Biochemist: The target is a thioredoxin-like protein from Flavobacteriaceae: MNKFLALIIVMVCFINCEAQPDPTSFSDAALNGVFVDSKGDAHSLQSVLETHQGKTILIDVWASWCRDCIVSLPDLNAVQNEYADVVFVFLSIDKTEKSWKKGIRKYHIKGEHYFMSDGWDSAFSEFVDLDWVPRYMVIDKEGHIALFRAVKITDPKIKEHLN

The starting antibody Fv, numbered sequentially along each chain, is: VH: EVQLVQSGAEVKKPGESLKISCKGSGYDVEFYYLGWVRQMPGKGLEWMGDIFMILDDETYSEKFKVQVTISADKSISTAYLQWSSLKASDTAMYYCARPPGPGRREFDYPLGYWGQGTLVTVSS VL: DIVMTQTPLSLSVTPGQPASISCRSSQSLLTRRKINRLHWYLQKPGQSPQLLIYKASNRASGVPDRFSGSGSGTDFTLKISRVEAEDVGVYYCSQSRKTPPTFGQGTKVEIK

All structures and effects on binding here are computed, and none is measured.

What does heavy F52S do?

Structural biologist: Heavy F52, in CDR-H2, lies against target S64 and W65. With serine, the design ranks about the same, so the baseline stays. Serine makes no lasting contact, but small gains nearby, including a hydrogen bond from heavy Y33 to target S99, may compensate.

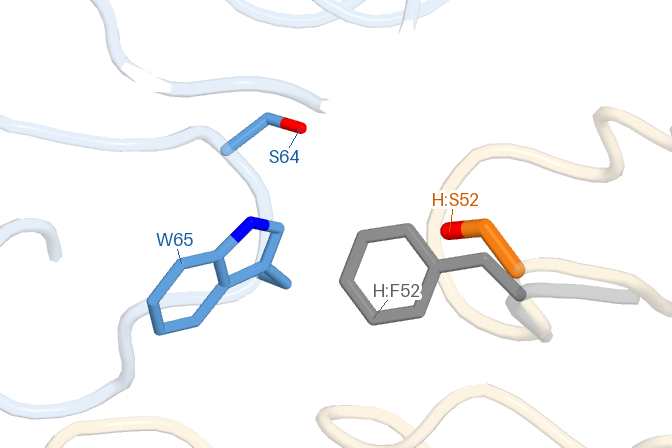
Heavy F52S beside target S64 and W65, with the old side chain gray, the new one orange and target residues blue. Only one of the repeated predictions is pictured each time, with dashes for its possible hydrogen bonds; the text follows the consensus of the predictions, so the two can differ.

Biochemist: What about heavy L55Q?

Structural biologist: This CDR-H2 leucine rests on a target helix, at S99, K102, G103 and K106. The predicted effect is strongly negative, and the mutation is dropped. No reliable bound arrangement emerges, so I can only infer that a polar amide suits this spot less than a hydrocarbon does.

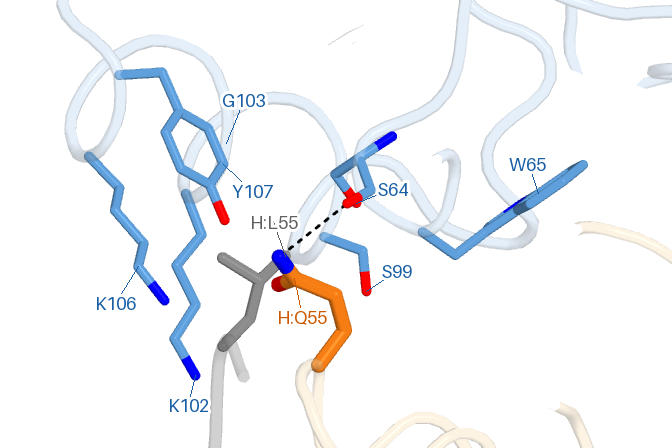
Heavy L55Q with target S99, K102, G103 and K106.

Biochemist: And light T99Y?

Structural biologist: Light T99, in CDR-L3, has no stable contact with the target. The ranking hardly moves, and threonine stays. Tyrosine reaches target K95, but heavy F107 loses target W120, among other shifts, so gains and losses may cancel.

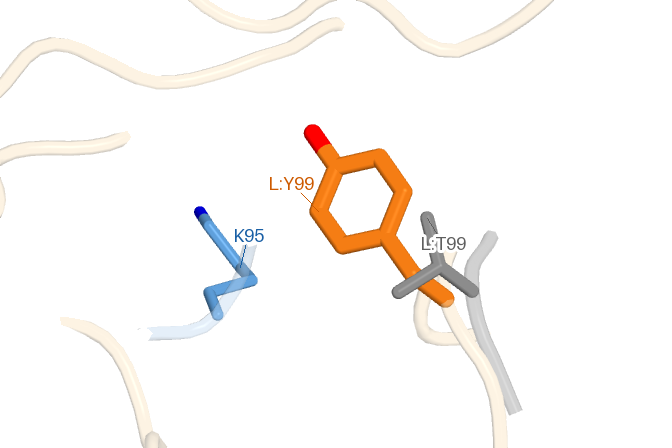
Light T99Y with target K95.

Biochemist: How does heavy L55V fare?

Structural biologist: It replaces the same leucine on the target helix from S99 to K106. The modelled interaction gets stronger, and this design becomes the baseline. Valine keeps target S99 and K102 and adds a backbone hydrogen bond to K102. Heavy F52 also reaches target S99, and heavy R104 reaches target W132. A shorter nonpolar side chain may let the loop settle closer.

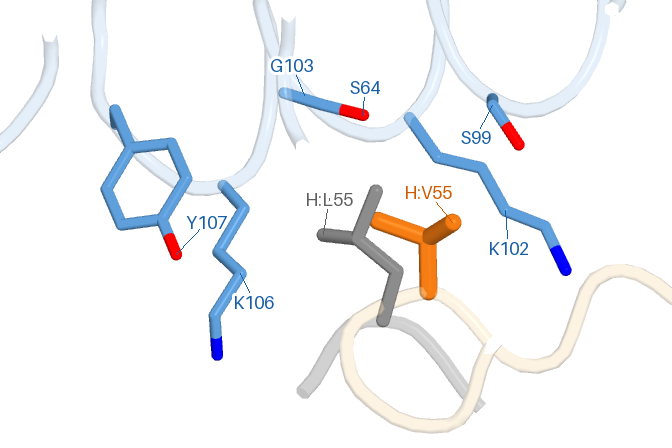
Heavy L55V with target S99, K102, G103 and K106.

Biochemist: What happens with heavy D57Y?

Structural biologist: This CDR-H2 aspartate hydrogen-bonds to target T96 and S99 and lies against K98. The design ranks far lower and is set aside. Its placement on the target is uncertain, but a bulky ring probably cannot reproduce the short carboxylate's hydrogen bonds.

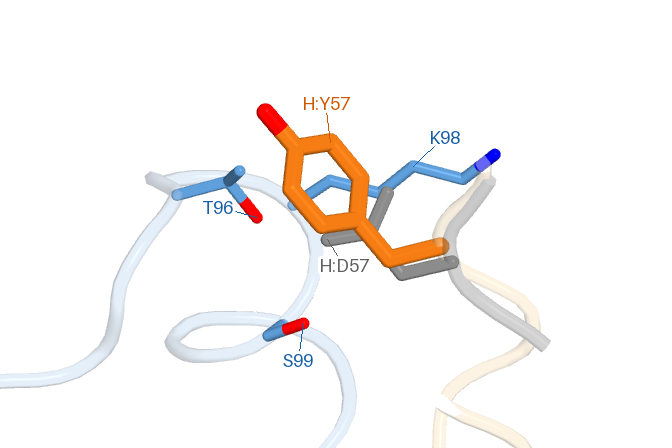
Heavy D57Y laid onto the baseline's pose, with target T96, K98 and S99.

Biochemist: And light R33S?

Structural biologist: Light R33, in CDR-L1, forms a salt bridge with target D129, hydrogen-bonds to the backbone of target W120 and L130, and lies along S125 and E126. Serine is expected to reduce affinity sharply, so arginine stays. The prediction gives no dependable complex; presumably serine lacks both the reach and the charge for these contacts.

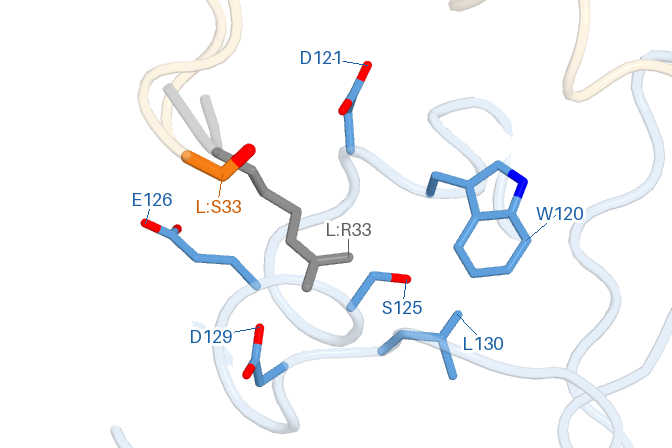
Light R33S laid onto the baseline's pose, with target W120, E126, D129 and L130.

Biochemist: What does heavy Y33D change?

Structural biologist: This CDR-H1 tyrosine leans on target K95. The predicted effect is neutral, leaving the baseline as it is. Aspartate makes a salt bridge with that lysine, while heavy R105 loses target D131. The charge pair may be worth about as much as the packing it replaces.

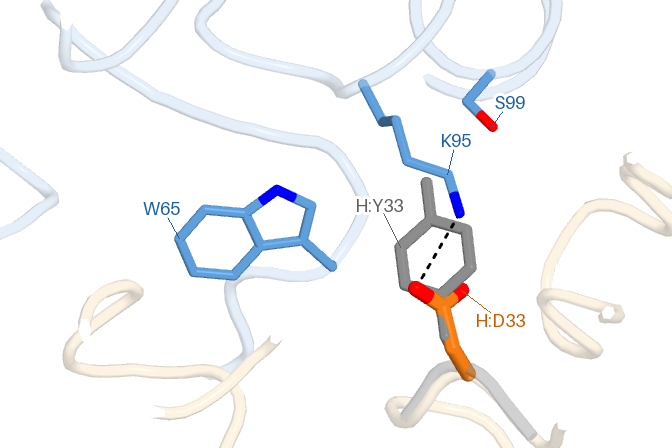
Heavy Y33D with target W65, K95 and S99.

Biochemist: How about heavy D57G?

Structural biologist: This removes the aspartate bonded to target T96 and S99. The modelled interaction gets much weaker, and aspartate is retained. No convincing bound position is found. Since both tyrosine and glycine fare badly, losing the carboxylate is a likelier explanation than crowding alone.

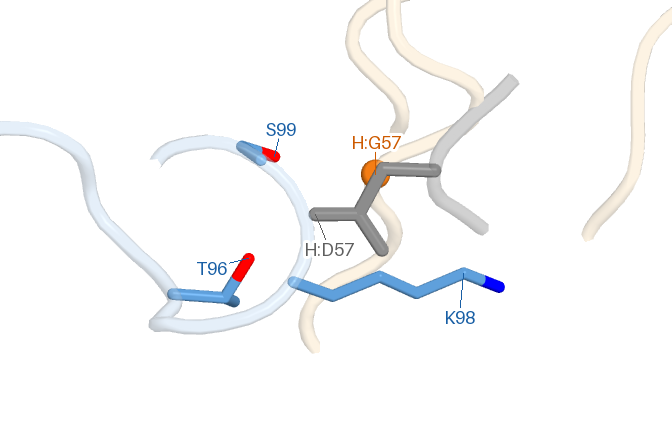
Heavy D57G with target T96, K98 and S99.

Biochemist: And heavy R105H?

Structural biologist: Heavy R105, in CDR-H3, touches target D131. The design ranks about level with the baseline and is not adopted. Histidine rests on target W120 instead, which suggests that the arginine contact is replaceable.

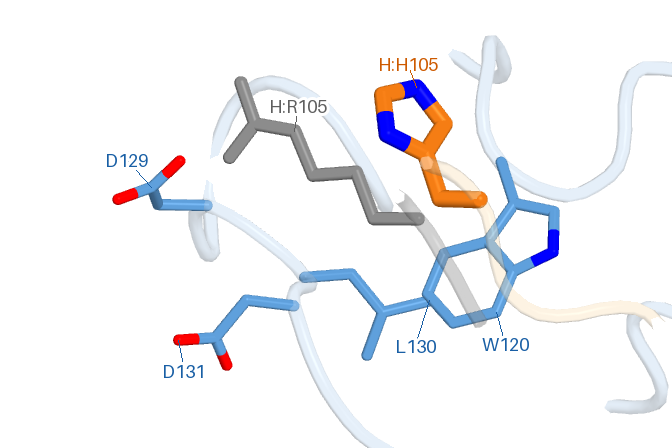
Heavy R105H with target W120 and D131.

Biochemist: What comes of heavy V55E?

Structural biologist: The valine sits against target S99 and K102, with a backbone hydrogen bond to the latter. Glutamate is expected to reduce affinity greatly, so valine remains. There is no trustworthy pose to inspect. Despite the nearby target lysines, this result and the glutamine one suggest a site that prefers nonpolar packing, perhaps because polar groups must shed water to fit.

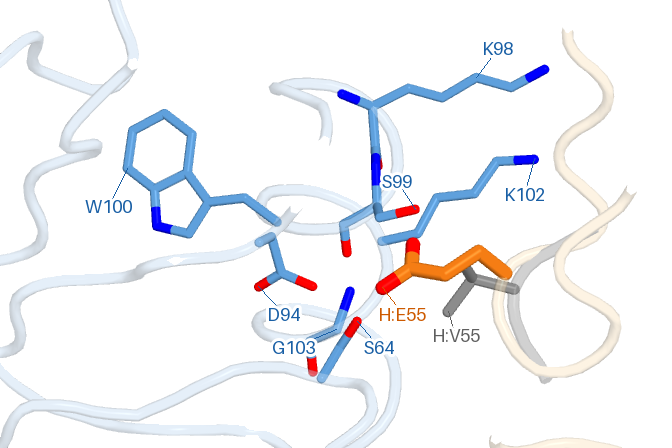
Heavy V55E laid onto the baseline's pose, with target K98, S99, K102 and G103.

Biochemist: What about heavy R104K?

Structural biologist: This CDR-H3 arginine lies against target W132. Predicted binding is essentially unchanged, and the baseline holds. Lysine touches the same tryptophan, so one long, positive side chain seems to stand in for the other.

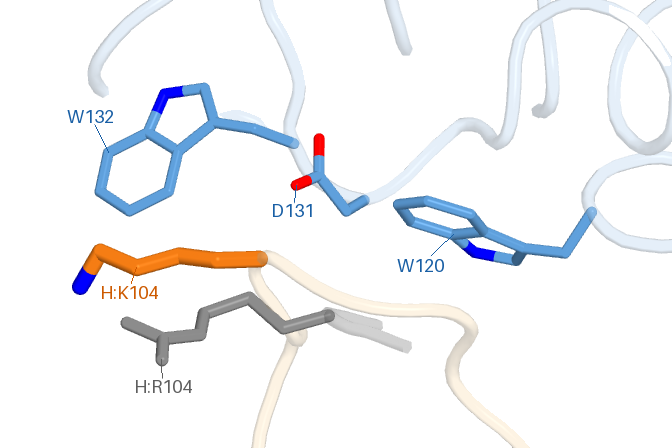
Heavy R104K with target W120, D131 and W132.

Biochemist: And heavy R104G?

Structural biologist: Here the side chain touching target W132 is removed altogether. The predicted effect is positive, and glycine joins heavy V55 in the baseline. The position now makes a backbone hydrogen bond to target W120. Glycine's small size or flexibility may allow an approach that arginine and lysine hinder.

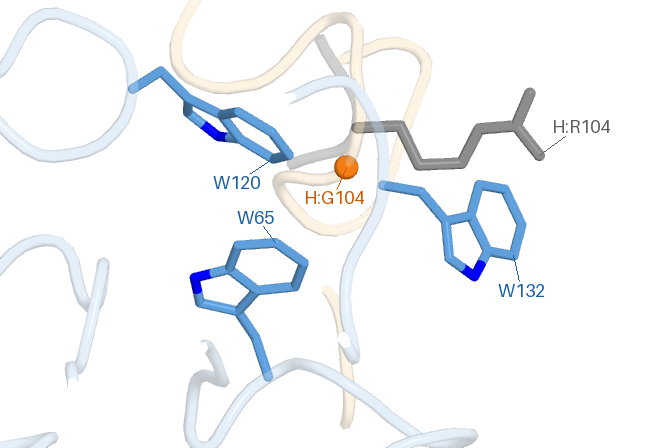
Heavy R104G with target W65, W120 and W132.

Biochemist: What does light R33S do on this baseline?

Structural biologist: The arginine still pairs with target D129 and bonds to the backbone of target W120 and L130. Again the design ranks far lower and is discarded. Serine only grazes target W120 and D121, and neighbouring light R32 loses its hold on the target's D121 backbone and E126. Light R33 therefore seems to steady this part of the loop too.

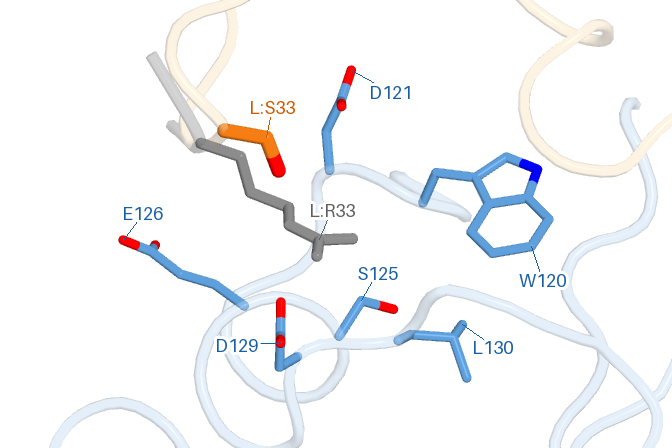
Light R33S with target W120, D121, E126, D129 and L130.

Biochemist: How does heavy F52L fare?

Structural biologist: The phenylalanine now contacts target S64, W65 and S99. Leucine is expected to enhance affinity and is carried forward. It keeps target W65, which heavy P102 now touches as well, although heavy V55 loses its backbone bond to target K102. Since serine gave no gain on the starting design, the benefit may come from trimming bulk while keeping nonpolar contact.

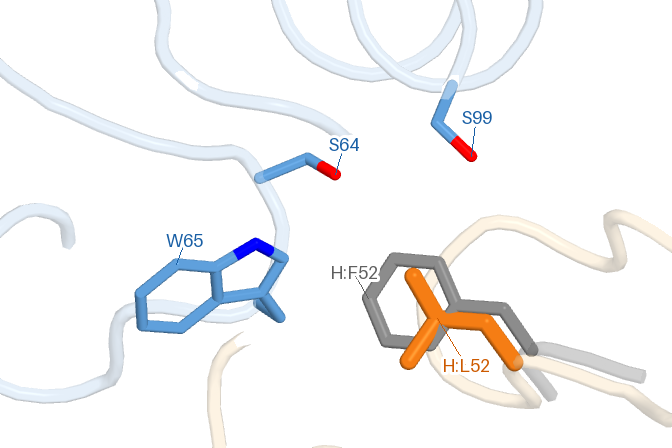
Heavy F52L with target S64, W65 and S99.

Biochemist: And heavy Y33D on this baseline?

Structural biologist: The tyrosine still rests on target K95. The modelled interaction is about as strong as before, so tyrosine stays. Aspartate again forms the salt bridge, while light R32 loses target S122. It looks like another even exchange.

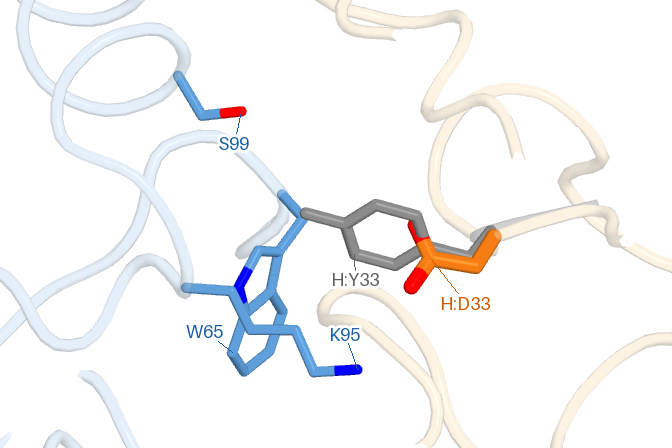
Heavy Y33D with target W65, K95 and S99.

Biochemist: Which design comes out best overall?

Structural biologist: The one with heavy F52L + L55V + R104G, which ranks far higher than the start and has a confidently predicted interface. Its sequence is: VH: EVQLVQSGAEVKKPGESLKISCKGSGYDVEFYYLGWVRQMPGKGLEWMGDILMIVDDETYSEKFKVQVTISADKSISTAYLQWSSLKASDTAMYYCARPPGPGGREFDYPLGYWGQGTLVTVSS VL: DIVMTQTPLSLSVTPGQPASISCRSSQSLLTRRKINRLHWYLQKPGQSPQLLIYKASNRASGVPDRFSGSGSGTDFTLKISRVEAEDVGVYYCSQSRKTPPTFGQGTKVEIK

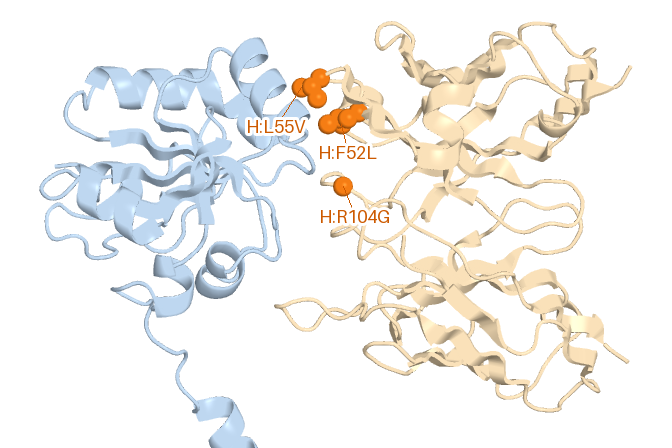
The whole final complex, with the target pale blue, the binder pale orange and side chains that differ from the start as orange spheres.

Biochemist: So what does this target want from a binder?

Structural biologist: The predictions favor keeping aspartate at heavy 57 for target T96, K98 and S99, and arginine at light 33 for target D129 and the nearby backbone. Around these anchors, heavy D28 pairs with target R67, heavy D50 with target K95 and light R37 with target D121, while heavy F31 covers target W65 and R67, though no mutation tests those positions.

The predicted gains come from smaller side chains: leucine at heavy 52 against target W65, valine at heavy 55 against the target helix, and glycine at heavy 104 near target W120. A new contact alone is not enough, as the neutral mutations at heavy 33, heavy 105 and light 99 show. The predictions argue against glutamine or glutamate at heavy 55, against swapping the heavy 57 carboxylate for a ring or glycine, and against cutting light R33 back to serine.